Varying a nanobody against ribosomal protein uL24

The surface that this nanobody covered on the large ribosomal subunit protein uL24 was built mainly from strands and their connecting loops, with charged and hydrophobic side chains lying side by side.

The target sequence was: MVRVISSQPRKQRKARYNAPHHMRGSLLHAALSKELQGKYKRRSIRVIKGDTVKVLRGDHAGTEGLVDYVITRDARIVVDGVSVKKADGTEVPRPVDPSNVMITDLNLEDKRREQKLSGE

The starting nanobody was: EVQLVESGGGVVQPGRSLRLSCAASGFTLSLYRMHWVRQAPGKGLEWIGNIGLAGSTEYNPSLKSLVTISRDDSTNTLYLQMNSLRAEDTAIYYCARRRGLRLGGGFGFASWGKGTLVTVSS

A model of the two together, with the target as the first chain:
Amino acid sequence: MVRVISSQPRKQRKARYNAPHHMRGSLLHAALSKELQGKYKRRSIRVIKGDTVKVLRGDHAGTEGLVDYVITRDARIVVDGVSVKKADGTEVPRPVDPSNVMITDLNLEDKRREQKLSGE
Amino acid sequence: EVQLVESGGGVVQPGRSLRLSCAASGFTLSLYRMHWVRQAPGKGLEWIGNIGLAGSTEYNPSLKSLVTISRDDSTNTLYLQMNSLRAEDTAIYYCARRRGLRLGGGFGFASWGKGTLVTVSS
């Protein structure tokens, strides 16, 4: 039972990072690379700005880039270099579904995230 | 063939302002989060700030009131405006595109230019 791994439900609210109304399971989670799974002993984590991801499927499969921002409302992420051409020839970012990417490097600048990954 | 070419450096007097440019070729600048960093003589790299794909900016808190980052998508050029320059702002200034890191690969994969020297001296 993944969502009940936290041992103290009432104390979970001290971890503000995990307190938002909701995560609704894995809407913004992406799989970790094999190297990261071995290092942190988890298969996936919520994607945040500054993570490095590799697109696994779709027109940009194989593209690796930094997550520039997350669109929480639509459960999508914007990745550097992932774009679509408009009719006038300009390129604009194309948000991707986190289920279609793999995290290859984690942004650990936020101490709360680092504590969560080290919370074993 | 990604290239970033910084320009606009030189010798300036304390208290003056200076605008640096970074011309990008080989990629569309607005599709990447772009950074400015600097390195003073004998010191490590100091992050100045960045500009994201949607145009939002983030700054080093110690420099926030003194710098402004902007870009011109029609010329594929990034800018750094610096105000009220001091001798301690003497440094080589770089623009950079960070590609990301791989486990075990380190921080060696950012694209950046040769830099432009700014010397603040009377």

All structures and binding outcomes here were computational estimates, and none was measured. Residues were numbered sequentially along each chain, without an antibody numbering scheme. Every mutation was in the binder, and each variant was compared with its parent, the best design up to that point.

In the starting model, the binder's first recognition loop, CDR1, met the target through Thr28, Leu31, Tyr32 and Arg33. CDR2 contributed Leu53 and Glu58.

The first variant, Glu58Ser in CDR2, was predicted to be deleterious. The glutamate had formed a salt bridge with target Lys49, whereas serine, short and uncharged, found no lasting partner. Losing that charge pair was the likely cost.

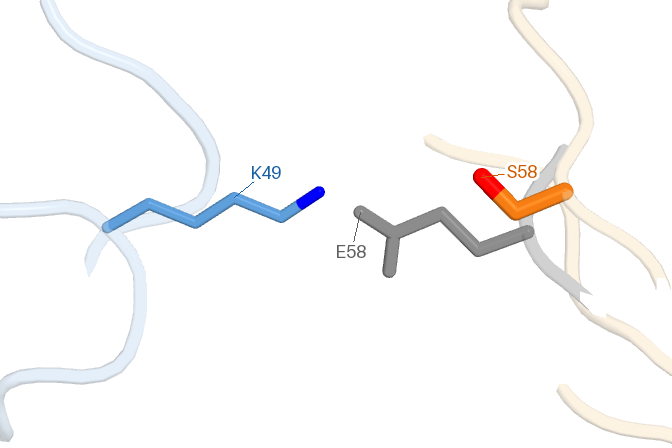
Glu58Ser beside target Lys49, with the old side chain in gray, the new one in orange and the target in blue. Throughout, dashed lines are the polar contacts of just the one model drawn; the discussion ignores those that don't recur across predictions.

Gly52Arg, also in CDR2, was predicted to be strongly deleterious. The glycine had only grazed target Asp68, and the variant could not be placed reliably on the target. An arginine near an aspartate might look attractive, but there was probably no room for so large a side chain.

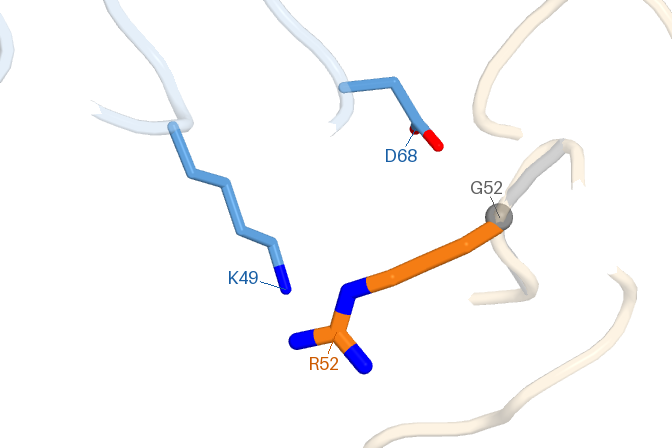
Gly52Arg laid onto the parent's pose, with target Lys49 and Asp68.

For Glu58Tyr + Gly100Gln, the prediction was strongly deleterious. In the parent, binder Glu58 had paired with target Lys49, and Gly100 in CDR3 had brushed target Thr52 and Leu66. The variant gave no trustworthy complex. The lost charge, the added bulk or both could have been responsible.

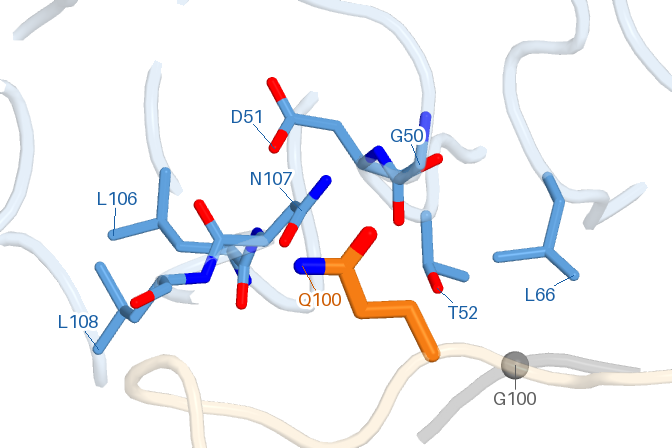
Gly100Gln laid onto the parent's pose, with target residues including Thr52 and Leu66.

Leu31Val + Arg33Pro, both in CDR1, came out as strongly deleterious in the prediction. The leucine had rested against target Ser83, Glu91, Val92 and Pro93, its backbone hydrogen-bonded to that of Gly81. The arginine, though near the like charge of target Lys49, had made a salt bridge with Asp68 and a backbone hydrogen bond to Asp80. The variant's placement was uncertain. Valine had less reach, and proline lacked both the charge and a backbone NH, so either could have done the damage.

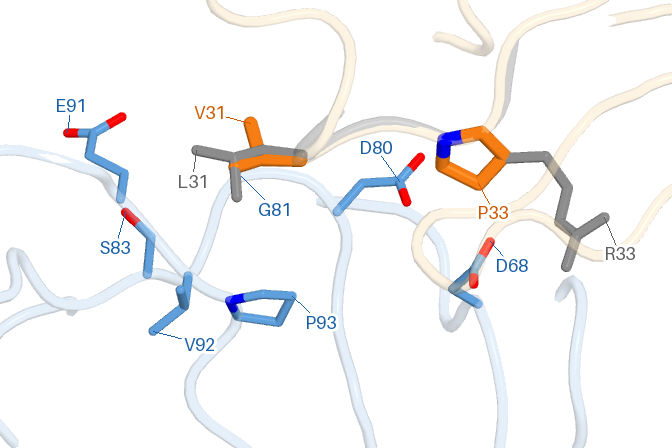
Leu31Val + Arg33Pro laid onto the parent's pose, with target residues including Asp68, Asp80, Gly81 and Pro93.

Leu53Phe in CDR2 was predicted to be strongly deleterious. The leucine had lain against target Asp68 and Pro93, with a backbone hydrogen bond to Asp68. Phenylalanine preserved the hydrophobic character but yielded no dependable binding mode, which suggested that size and shape mattered here.

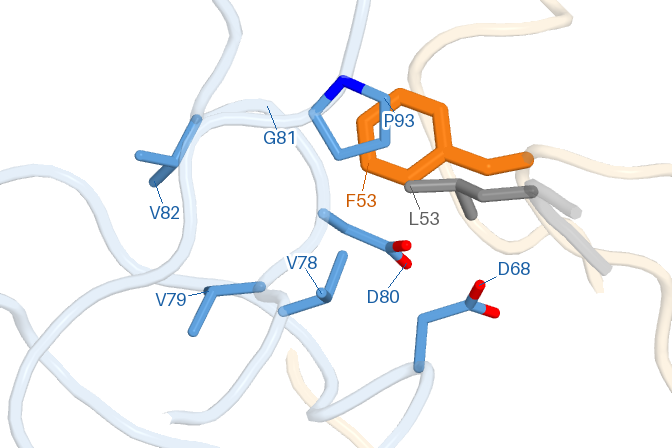
Leu53Phe with target residues including Asp68, Val78 and Pro93.

In CDR3, Leu103Asn + Gly104Arg was predicted to be beneficial. Neither original residue had held a steady contact. Afterwards the asparagine just reached target Asp105 and the arginine had no consistent partner, so the contacts did not explain the gain or single out either mutation. This variant became the parent.

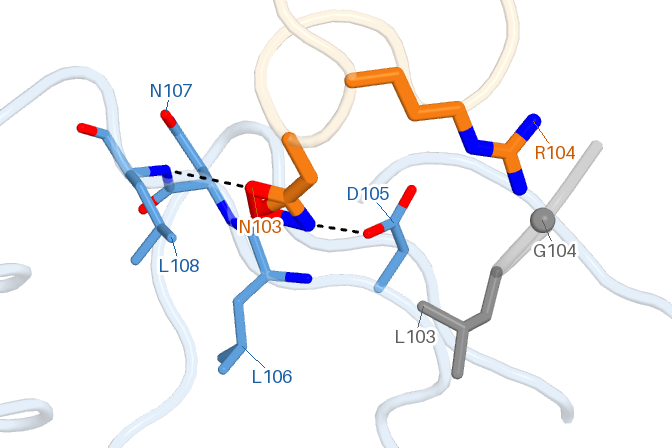
Leu103Asn + Gly104Arg with the old binder laid onto the new pose, near target Asp105, Leu106, Asn107 and Leu108.

Leu53Arg had a strongly deleterious predicted effect. In the new parent, the leucine sat against target Asp68, Asp80 and Pro93, but with arginine no reliable complex emerged. Despite the two nearby acids, the site seemed to suit a compact hydrophobic side chain better than a long charged one.

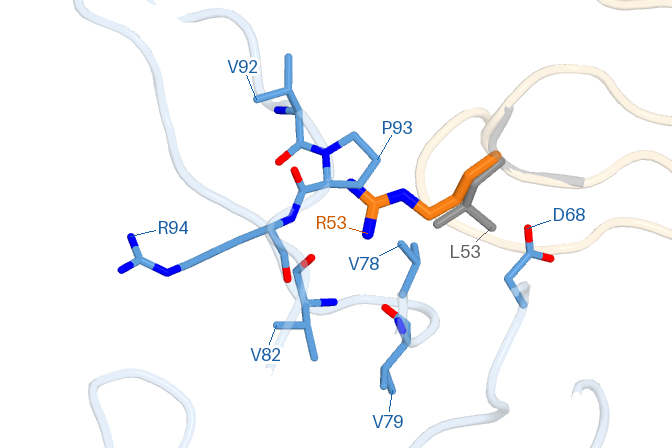
Leu53Arg laid onto the parent's pose, with target residues including Asp68, Pro93 and Arg94.

Gly106Thr in CDR3 was predicted to be neutral. Neither glycine nor threonine engaged the target steadily. Elsewhere, binder Arg33 lost its close packing against target Asp68 at no evident cost. The parent stayed as it was.

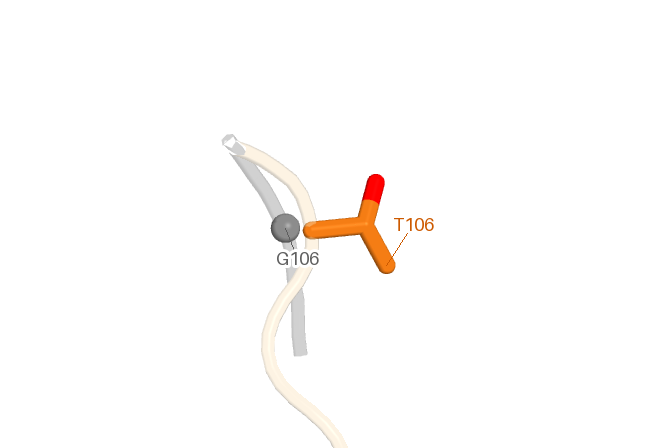
Gly106Thr, with no target residue close enough to be drawn.

Arg33Tyr + Arg99Lys, spanning CDR1 and CDR3, was predicted to be strongly deleterious. Binder Arg33 had been salt-bridged to target Asp68, while binder Arg99 had only skimmed target Leu66. The variant could not be positioned with confidence. Removal of the salt bridge was the more plausible cause, although the two mutations were not separated.

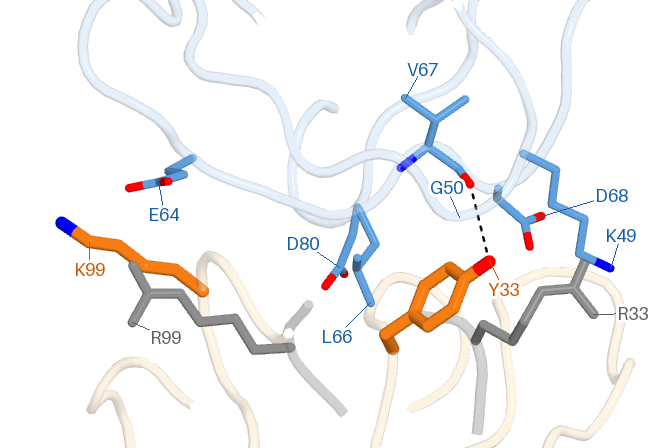
Arg33Tyr + Arg99Lys with target residues including Lys49, Leu66, Asp68 and Asp80.

The prediction for Leu101Gly + Gly106Thr, both in CDR3, was beneficial. The leucine had made no stable contact, whereas the glycine replacing it formed a backbone hydrogen bond to target Thr52. The threonine again had no partner. Since Gly106Thr alone had been neutral in the same parent, the gain pointed to Leu101Gly, perhaps because glycine let the loop bend closer to the target's strand. Both mutations were carried forward.

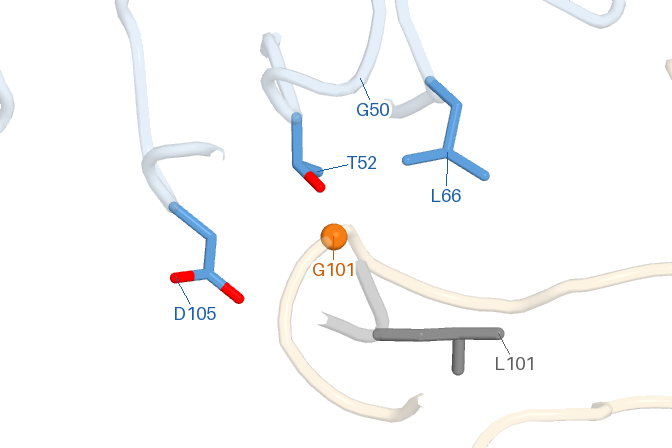
Leu101Gly with target Gly50, Thr52, Leu66 and Asp105.

Leu31Asn + Leu53Tyr was predicted to be strongly deleterious. Both leucines had leaned on target Pro93 and residues around it, and without them the model settled on no convincing arrangement. A small polar amide and a bulky aromatic ring probably could not reproduce that packing, though their shares of the loss were unknown.

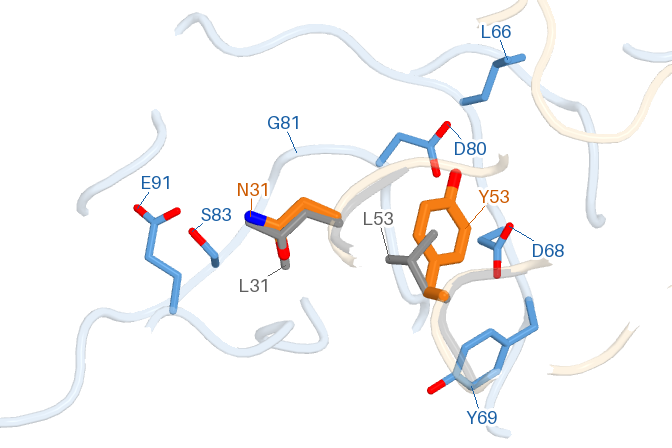
Leu31Asn + Leu53Tyr laid onto the parent's pose, with target residues including Asp68, Asp80, Ser83 and Glu91.

With Leu31His + Glu58Asp, the predicted effect was strongly deleterious. The leucine had covered the target patch of Ser83, Glu91, Val92 and Pro93, and the glutamate had reached target Lys49. The new complex was too uncertain for its contacts to be read. A polar ring may have fitted the patch poorly, or the shorter acid may have strained the salt bridge.

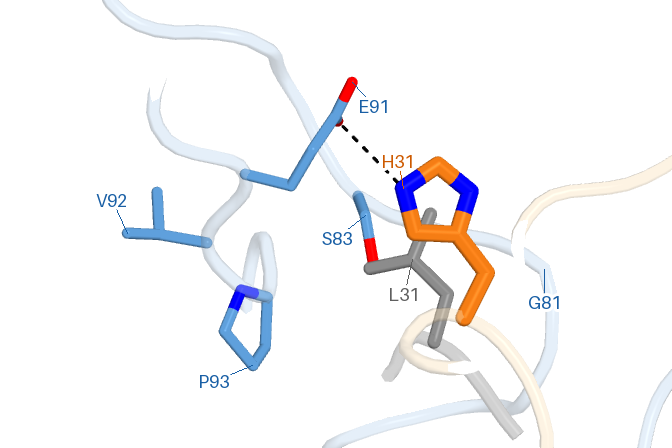
Leu31His with target Gly81, Ser83, Glu91, Val92 and Pro93.

Ala54Ile + Glu58Asp, both in CDR2, was predicted to be deleterious. Isoleucine lay against target Tyr69 as alanine had, and aspartate kept the salt bridge with target Lys49, so the contacts left the decline unexplained. Still, the loss was milder than in the preceding variant, which shared Glu58Asp, suggesting that Leu31His had done much of the harm there.

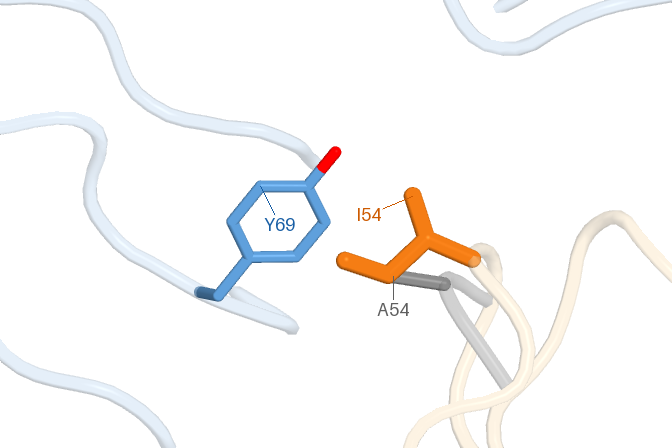
Ala54Ile beside target Tyr69.

Arg98Asp, a charge reversal in CDR3, was predicted to be beneficial. Old and new side chains both rested on target Leu66, and the differences appeared elsewhere. Binder Arg99 gained a backbone hydrogen bond to target Thr52 and a salt bridge with target Asp105. Binder Arg33 came to lie against target Leu66, while binder Ala54 lost its contact with target Tyr69. Placing an acid in this arginine-rich loop may have eased internal repulsion and let it settle onto the target. This variant became the parent.

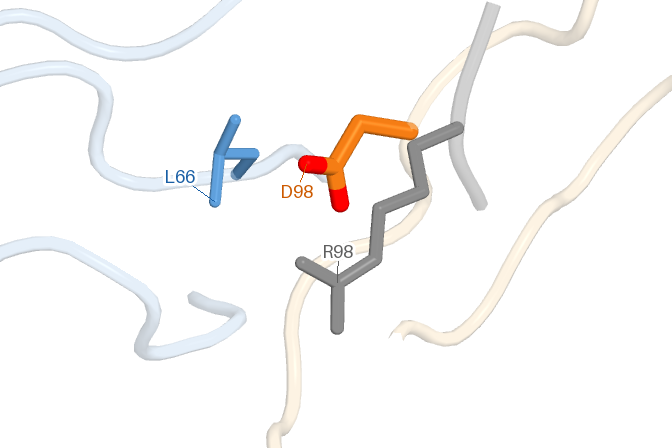
Arg98Asp beside target Leu66.

Leu31Asp in CDR1 was predicted to be strongly deleterious. The leucine had still held its backbone bond to target Gly81 and its place against Ser83, Glu91, Val92 and Pro93, whereas the variant had no credible placement. Aspartate probably both gave up hydrophobic packing and brought a negative charge close to target Glu91.

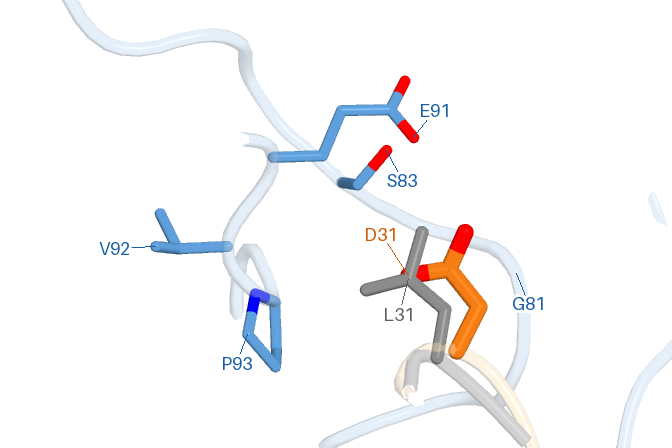
Leu31Asp laid onto the parent's pose, with target Gly81, Ser83, Glu91, Val92 and Pro93.

The best design overall carried Arg98Asp + Leu101Gly + Leu103Asn + Gly104Arg + Gly106Thr, all in CDR3. Together these were predicted to be strongly beneficial relative to the start, and the interface was modelled with confidence.

Its sequence was: EVQLVESGGGVVQPGRSLRLSCAASGFTLSLYRMHWVRQAPGKGLEWIGNIGLAGSTEYNPSLKSLVTISRDDSTNTLYLQMNSLRAEDTAIYYCARDRGGRNRGTFGFASWGKGTLVTVSS

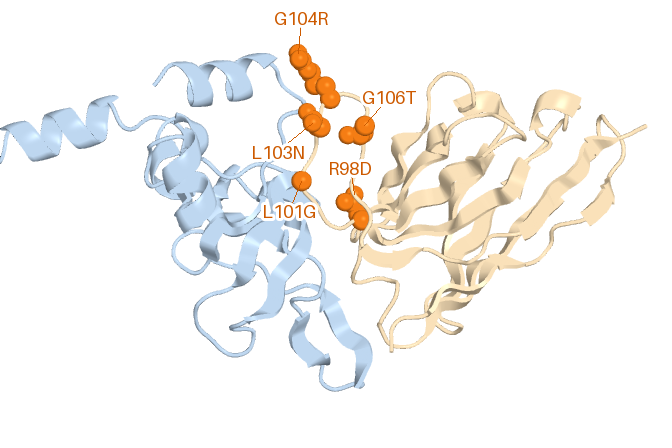
The whole final complex, with the target in pale blue, the binder in pale orange and the side chains that differ from the start as orange spheres.

What the predictions favored against this target was, first, the original CDR1 and CDR2. That meant leucines at binder positions 31 and 53, both against target Pro93, an arginine at 33 for target Asp68 and a glutamate at 58 for target Lys49. Binder Thr28, hydrogen-bonded to target Glu91, and binder Tyr32, against target Asp80 and Gly81, also took part but were never varied.

In CDR3, the predictions favored aspartate at 98 and glycine at 101, in a loop that bonded extensively through its backbone. In the final model, binder Arg99 paired with target Asp105, and binder Gly101 bonded to target Gly50 and Thr52. Binder Arg102 made main-chain hydrogen bonds with target Leu106 and Leu108. Binder Arg104 lay against target Glu109 and Lys111, despite sharing the lysine's charge.

The predictions disfavored variants with shorter or polar residues at binder position 31, aromatic or long charged ones at 53, or arginine in place of Gly52, as well as those that gave up the salt bridge at 33 or 58.